# A minibinder against a Streptomyces kinase

An arginine projects from a helix of the target, a serine/threonine-protein kinase from Streptomyces, placing a positive charge beside a largely nonpolar surface. The binder that faces this surface is a helical miniprotein of 92 residues. All structures here are models, and every binding outcome is a prediction drawn from them, not a measurement.

Target sequence, possibly a single domain: MLTEGENARLIAGRYRLDSRLGRGGMGVVWRTTDQLLGRRVAVKEMVLDPALSLDEARLQRERTLREARAAAQVKHPHIIVVHDVVEDGERPYIVMELVEGGSLADRPARTGPVDPAEAAGIGIALLGALRTAHAAGVLHRDLKPANVLLEAPGGRAVLTDFGIAQVSGATTLTATGTPRSP

Starting binder: MSESEDYLIEVAFFMIGFASPSFSFDDGDDDFAEYRARIRNSPSFREALALYNRLLAQGLDDEDIARRLARPFIRLMEEAEEEERRRRRRRR

This is the structural model for those sequences.
Amino acid sequence: MLTEGENARLIAGRYRLDSRLGRGGMGVVWRTTDQLLGRRVAVKEMVLDPALSLDEARLQRERTLREARAAAQVKHPHIIVVHDVVEDGERPYIVMELVEGGSLADRPARTGPVDPAEAAGIGIALLGALRTAHAAGVLHRDLKPANVLLEAPGGRAVLTDFGIAQVSGATTLTATGTPRSP
Amino acid sequence: MSESEDYLIEVAFFMIGFASPSFSFDDGDDDFAEYRARIRNSPSFREALALYNRLLAQGLDDEDIARRLARPFIRLMEEAEEEERRRRRRRR
């Protein structure tokens, strides 16, 4: 579409952000065209907390990039495929497979509660994904409906934001020793 | 022991939120640790955990495990729904 392409930002000289797929607390996800390979992808624009000091923001950015790169090495049918991690200016971007069916967070408004048999199937598929990631040294202990994407035609459930939660868990432990996910 | 149990608790908690009309992740209650402990002590969860550990030891893949665990998890979700309905009535 000429109108979307004319208004879209070009990231790292390669990825044209076409339209917004969603917004989360840690960033914005864009439907995107990889102009080098000529394919549709999703790009997560990491939006750092402006209340952080410069040093805190730099450390969080570096942790985010490291975790995204580690997650990119994990392969499982129910883990989002990460294609690339790039920076443009001082802002990190994670390039990943495009899944257009929305998240489980949107599911109740669209179709009502998930029936128990479907929920069990989704849950066990994600358990396998978590086991595979943890065996590779990538921890994700904060499952949220927003972090589970669904392929539109009743397809697979796909865990996303997998590596980012590992950094938060390691940093946010308190003197009590009780971990809390954000 | 604890890795499998921890993962299964998180999965169970996750599934309850999707399958139960009475349960809400947006409840504003920060005391989910107590709810997770109740799940851990449920007979349906202990059944699921024991089966899960056996299937892992047999080397079954995730699809086979999911198929075998569906019934205990469905029972767990039904129990959680009934408990949540009781809790909501008593808070009135």

The arginine is Arg131, and its helix also carries Ile124, Leu127 and His134. The binder meets the site mainly with helices 1 and 4. Each mutant is made from the running best and compared with it.

## The face of helix 1

The first mutant has tyrosine in place of the binder's Asp6, and predicted binding is essentially unchanged. The aspartate has no lasting contact, and the ring only grazes the target's Arg141, apparently too little to matter.

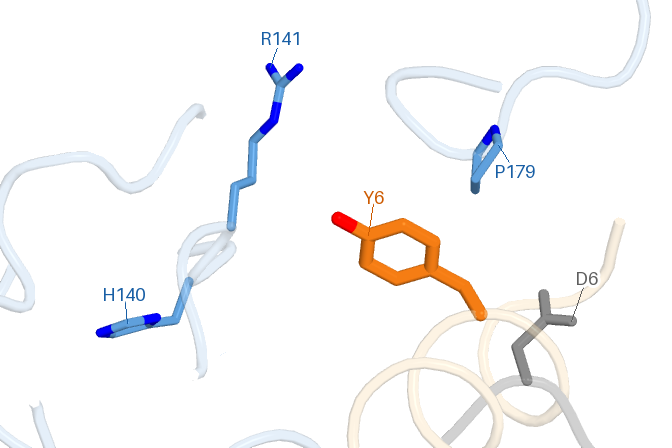
Tyrosine in place of Asp6 near His140, Arg141 and Pro179, with the old side chain gray, the new one orange and target residues blue. Each close-up shows one of several predicted models, with close polar atoms joined by dashes; a bond that most other predictions lack is treated as absent in the text.

Aspartate in place of Phe14, together with asparagine in place of Ile65, is predicted to weaken binding severely. Phe14 nestles among the target's Leu104, Leu126, Leu143, Lys144, Pro145 and Val148, whereas Ile65 only brushes Ile124. The mutant cannot be placed reliably on the target. Burying a charge in a greasy pocket is the likelier cause, though neither replacement is tested alone.

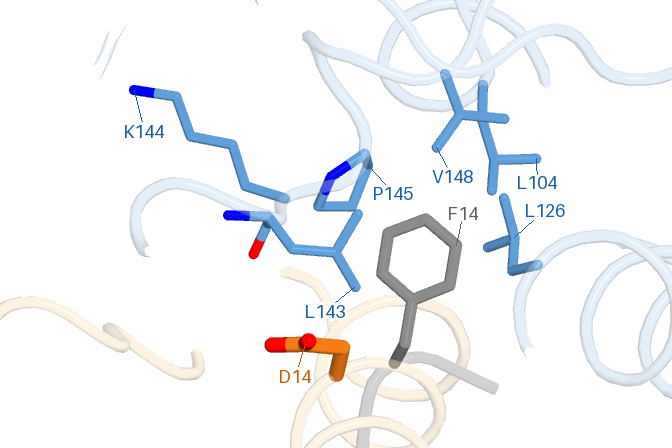
Aspartate in place of Phe14, with the target's Leu104, Leu126, Pro145 and Val148.

With histidine in place of Tyr7, the design ranks about level. The smaller ring still lies against the target's Arg131 and His134 and keeps the hydrogen bond to His134. It gives up Leu127, but the binder's Leu8 picks up that contact and Glu10 meets Leu143, which may compensate.

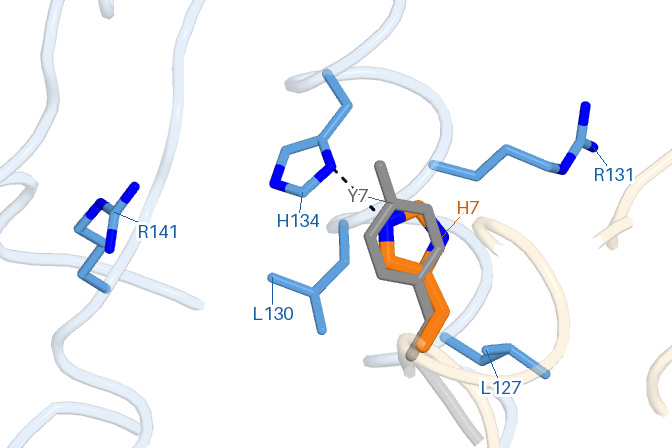
Histidine in place of Tyr7, with the target's Leu127, Arg131 and His134.

## The supporting helices

A mutant combining methionine in place of Asp30 with alanine in place of Leu56 underperforms in silico. Position 30, on helix 2, has no steady contact in either form. On helix 3, shortening Leu56 removes a light touch on the target's Arg131, while the binder's Leu8 gains Leu127. These small shifts do not explain the loss.

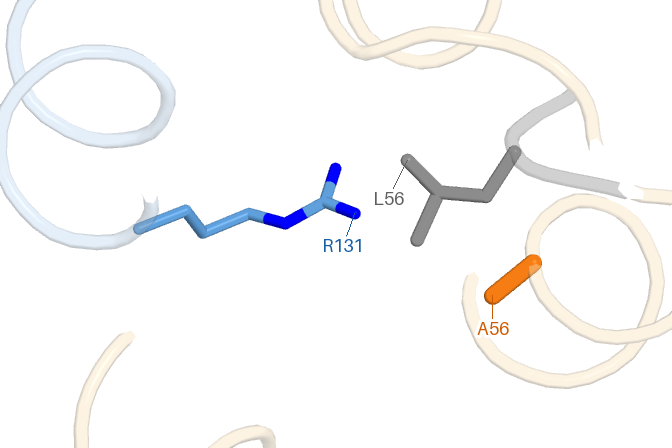
Alanine in place of Leu56, with the target's Arg131.

Leucine in place of Tyr52 is computed to be unfavorable. The tyrosine reaches from helix 3 to the target's Leu127, while leucine makes no lasting contact. It offers neither the reach of the ring nor a polar group for the nearby Arg131, and either lack could matter.

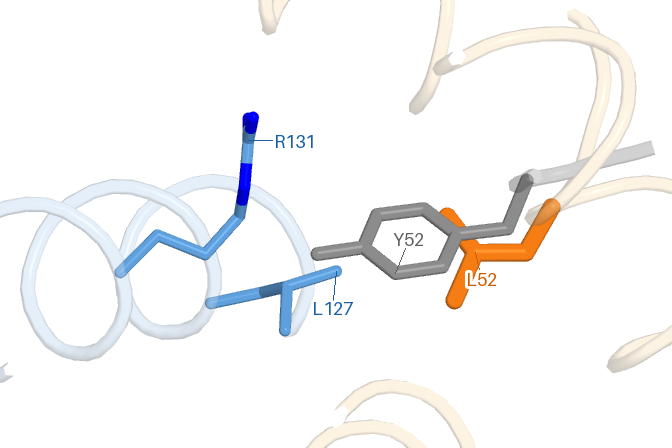
Leucine in place of Tyr52, with the target's Leu127 and Arg131.

Valine in place of Phe73, on helix 4, ranks lower. The phenyl ring rests on the target's Ile124, whereas valine touches Ala120 instead. A short, branched side chain probably covers less of this nonpolar surface, and it also suits a helix less well.

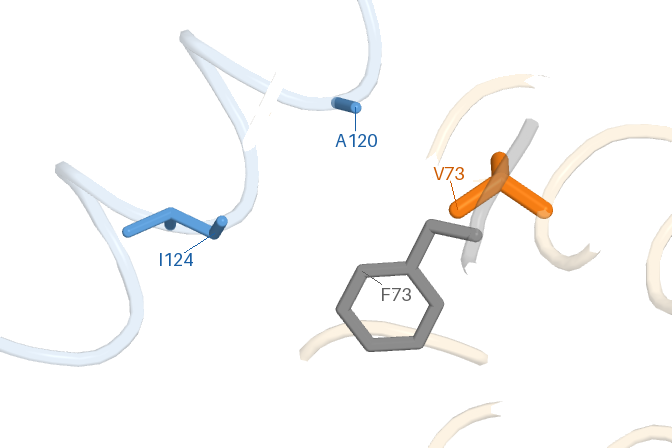
Valine in place of Phe73, with the target's Ala120 and Ile124.

## Along helix 1 and beyond it

Aspartate in place of Tyr7 is predicted to strengthen binding. The ring's packing against the target's Leu127, Arg131 and His134 disappears, but the hydrogen bond to His134 survives. Farther along, the binder's Phe14 gains Ile122 and Phe18 gains Arg107. Since tyrosine and histidine perform alike here, a small acid may fit this basic edge better than a ring and let the helix settle. This mutant becomes the running best.

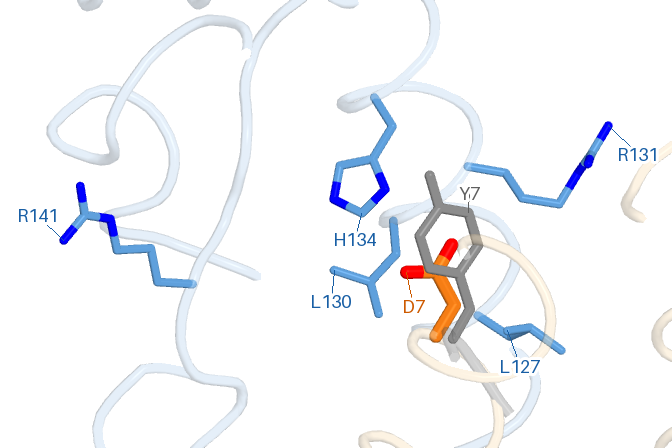
Aspartate in place of Tyr7, with the target's Leu127, Arg131 and His134.

Glutamine in place of Arg36 makes no appreciable difference in silico. Neither side chain engages the target from this spot on helix 2. The binder's Phe14 loses Ile122 and Phe25 loses Pro145, evidently at little cost.

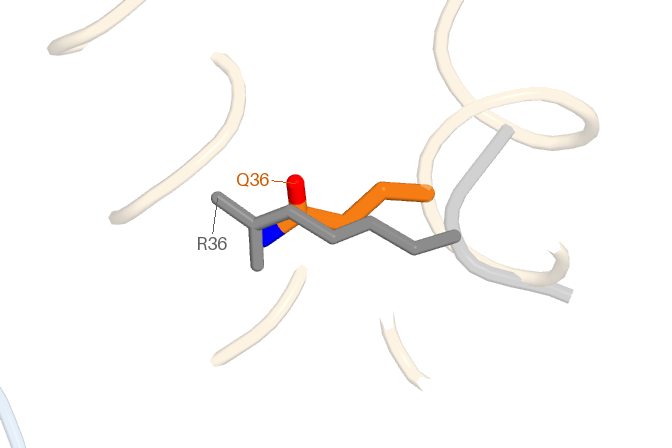
Glutamine in place of Arg36, with no target residue close enough to draw.

Tyrosine in place of Glu10, paired with asparagine in place of Asp62, ranks far lower. Position 10 keeps its contact with the target's Leu143. On helix 4, Asp62 forms a salt bridge with Arg131, whereas the neutral asparagine merely skims Ile124. The binder's Phe14 also loses Ile122, and Ile74 loses Ala117. Removing the charge is a plausible cause, but the two replacements cannot be separated.

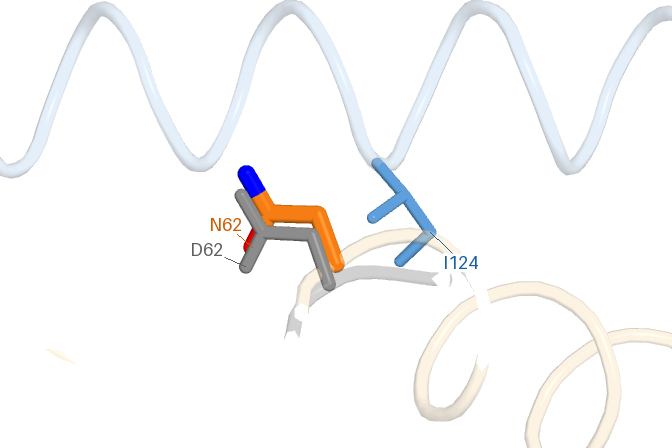
Asparagine in place of Asp62 near the target's Ile124, with the old binder laid onto the new pose.

The mutant with leucine in place of Phe18 outperforms the running best in silico. The ring contacts the target's Leu104, Arg107, Val114, Ala119 and Ile122. Leucine keeps Leu104 and Val114 and adds a hydrogen bond between its own backbone and that of Val114. Less bulk probably lets the main chain approach this target loop. Leu18 is carried forward alongside Asp7.

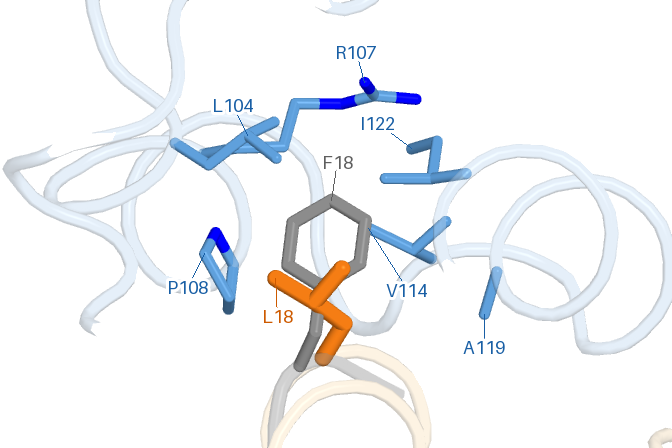
Leucine in place of Phe18, with the target's Leu104, Arg107 and Val114.

## Around Arg131 and Ile124

Asparagine in place of Tyr52 leaves the ranking about where it was. Packing on the target's Leu127 gives way to a hydrogen bond with Arg131, while the binder's Phe14 loses Ile122 and Leu56 loses Arg131. The new bond may offset these losses, something leucine at position 52 cannot do.

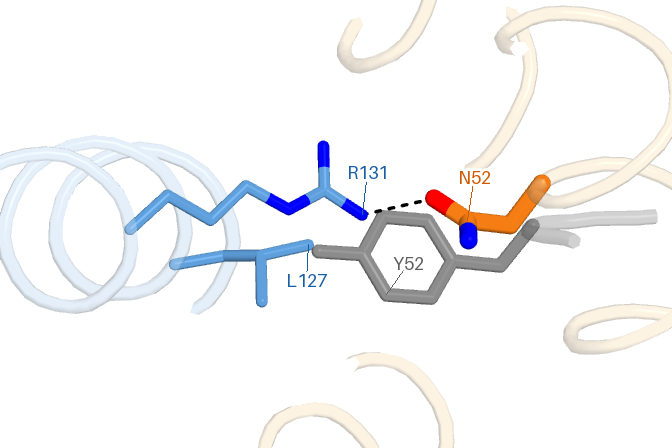
Asparagine in place of Tyr52, with the target's Leu127 and Arg131.

Aspartate in place of Ile65 is computed to be neutral. A glancing contact with the target's Arg131 goes, as does the salt bridge from the binder's Asp62, while Leu18 gains Ala119 and Phe73 gains Leu127. That bridge therefore looks dispensable here. The tolerance of a polar residue at 65 also points toward Phe14 as the source of the earlier severe drop.

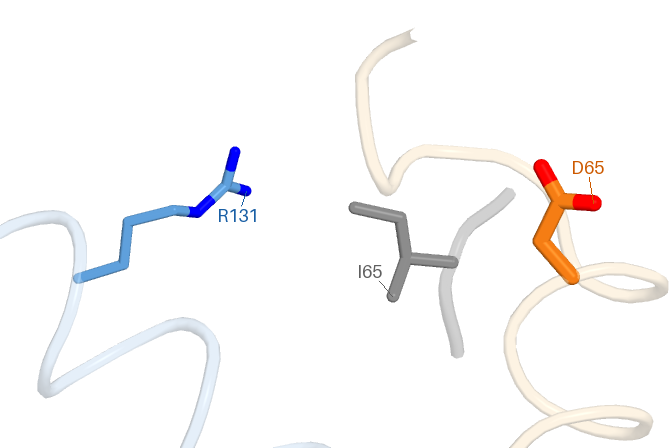
Aspartate in place of Ile65, with the target's Arg131.

Predicted binding holds steady with asparagine in place of Ala66. Both side chains lie against the target's Ile124, and the binder's Tyr52 gains a hydrogen bond to Arg131. There seems to be room for the amide but little reward, and the running best stays the same.

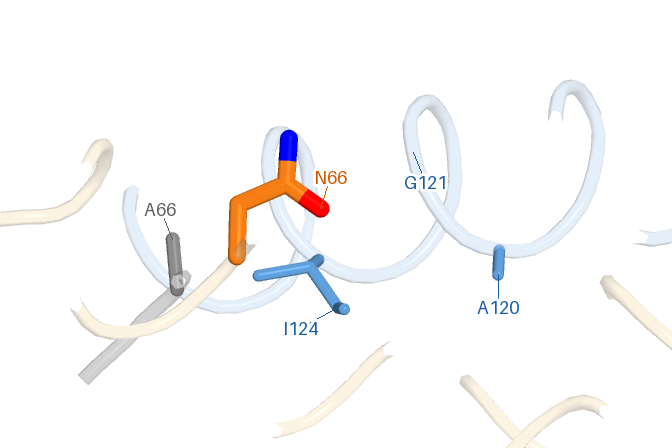
Asparagine in place of Ala66, with the target's Ala120, Gly121 and Ile124.

## The histidines of the site

Tryptophan in place of Glu10, with glutamate in place of Asp62, is computed to be favorable. Tryptophan offers the target's Leu143 a broad nonpolar face. The longer acid at 62 leaves Arg131, hydrogen-bonds to His76 and packs against His76 and Gly128. The binder's Val11 gains Leu126 and Leu18 gains Arg107 and Pro108, although Phe14 loses Ile122. Either replacement could be responsible, and both join the running best.

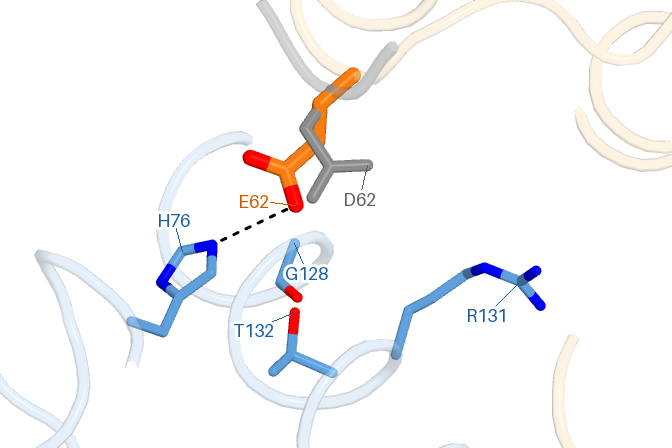
Glutamate in place of Asp62, with the target's His76, Gly128 and Arg131.

Restoring tyrosine in place of Asp7 and aspartate in place of Glu62 is predicted to weaken binding. The tyrosine packs on the target's Leu130 and His134 without the aspartate's hydrogen bond. Asp62 returns to its salt bridge with Arg131 and abandons His76. New contacts from the binder's Leu69 to Ile124 and Ile74 to Pro116 do not make up the difference. Losing the bonds to the histidines may explain the result, though the share of each is unknown.

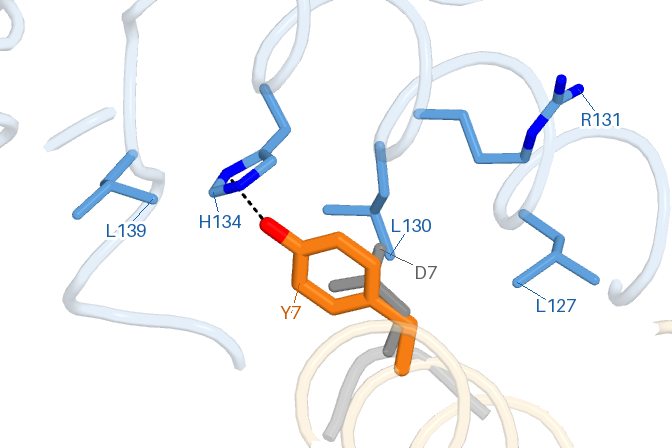
Tyrosine in place of Asp7, with the target's Leu130, Arg131 and His134.

## The whole interface

The best design overall carries Asp7, Trp10, Leu18 and Glu62. It ranks far higher than the start, and its interface is predicted with confidence.

Final binder: MSESEDDLIWVAFFMIGLASPSFSFDDGDDDFAEYRARIRNSPSFREALALYNRLLAQGLDEEDIARRLARPFIRLMEEAEEEERRRRRRRR

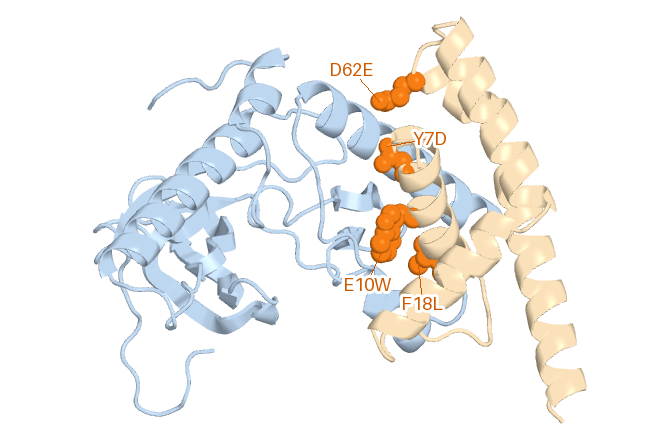
The final complex, with the target pale blue, the binder pale orange and the side chains that differ from the start as orange spheres.

The predictions favor a nonpolar center on helix 1. The binder's Phe14 fills the pocket around the target's Leu104, Leu126 and Pro145, flanked by Val11 and Met15, and leucine outperforms phenylalanine at 18, beside the target's Val114. From helix 4, Phe73 and Met77 cover the surface running from the target's Pro116 to Ile124.

At the edges, the models prefer polar partners for the target: a small acid at 7 for His134, and tyrosine or asparagine at 52 near Leu127 and Arg131. Glutamate at 62, reaching His76, and tryptophan at 10, over Leu143, are favored as a pair. Binder positions 6, 36, 65 and 66 tolerate the single replacements tried.

The predictions argue against valine at 73, leucine at 52 and a return to a ring at 7. On the less direct evidence of double mutants, they also argue against a charge at 14 and an uncharged residue at 62.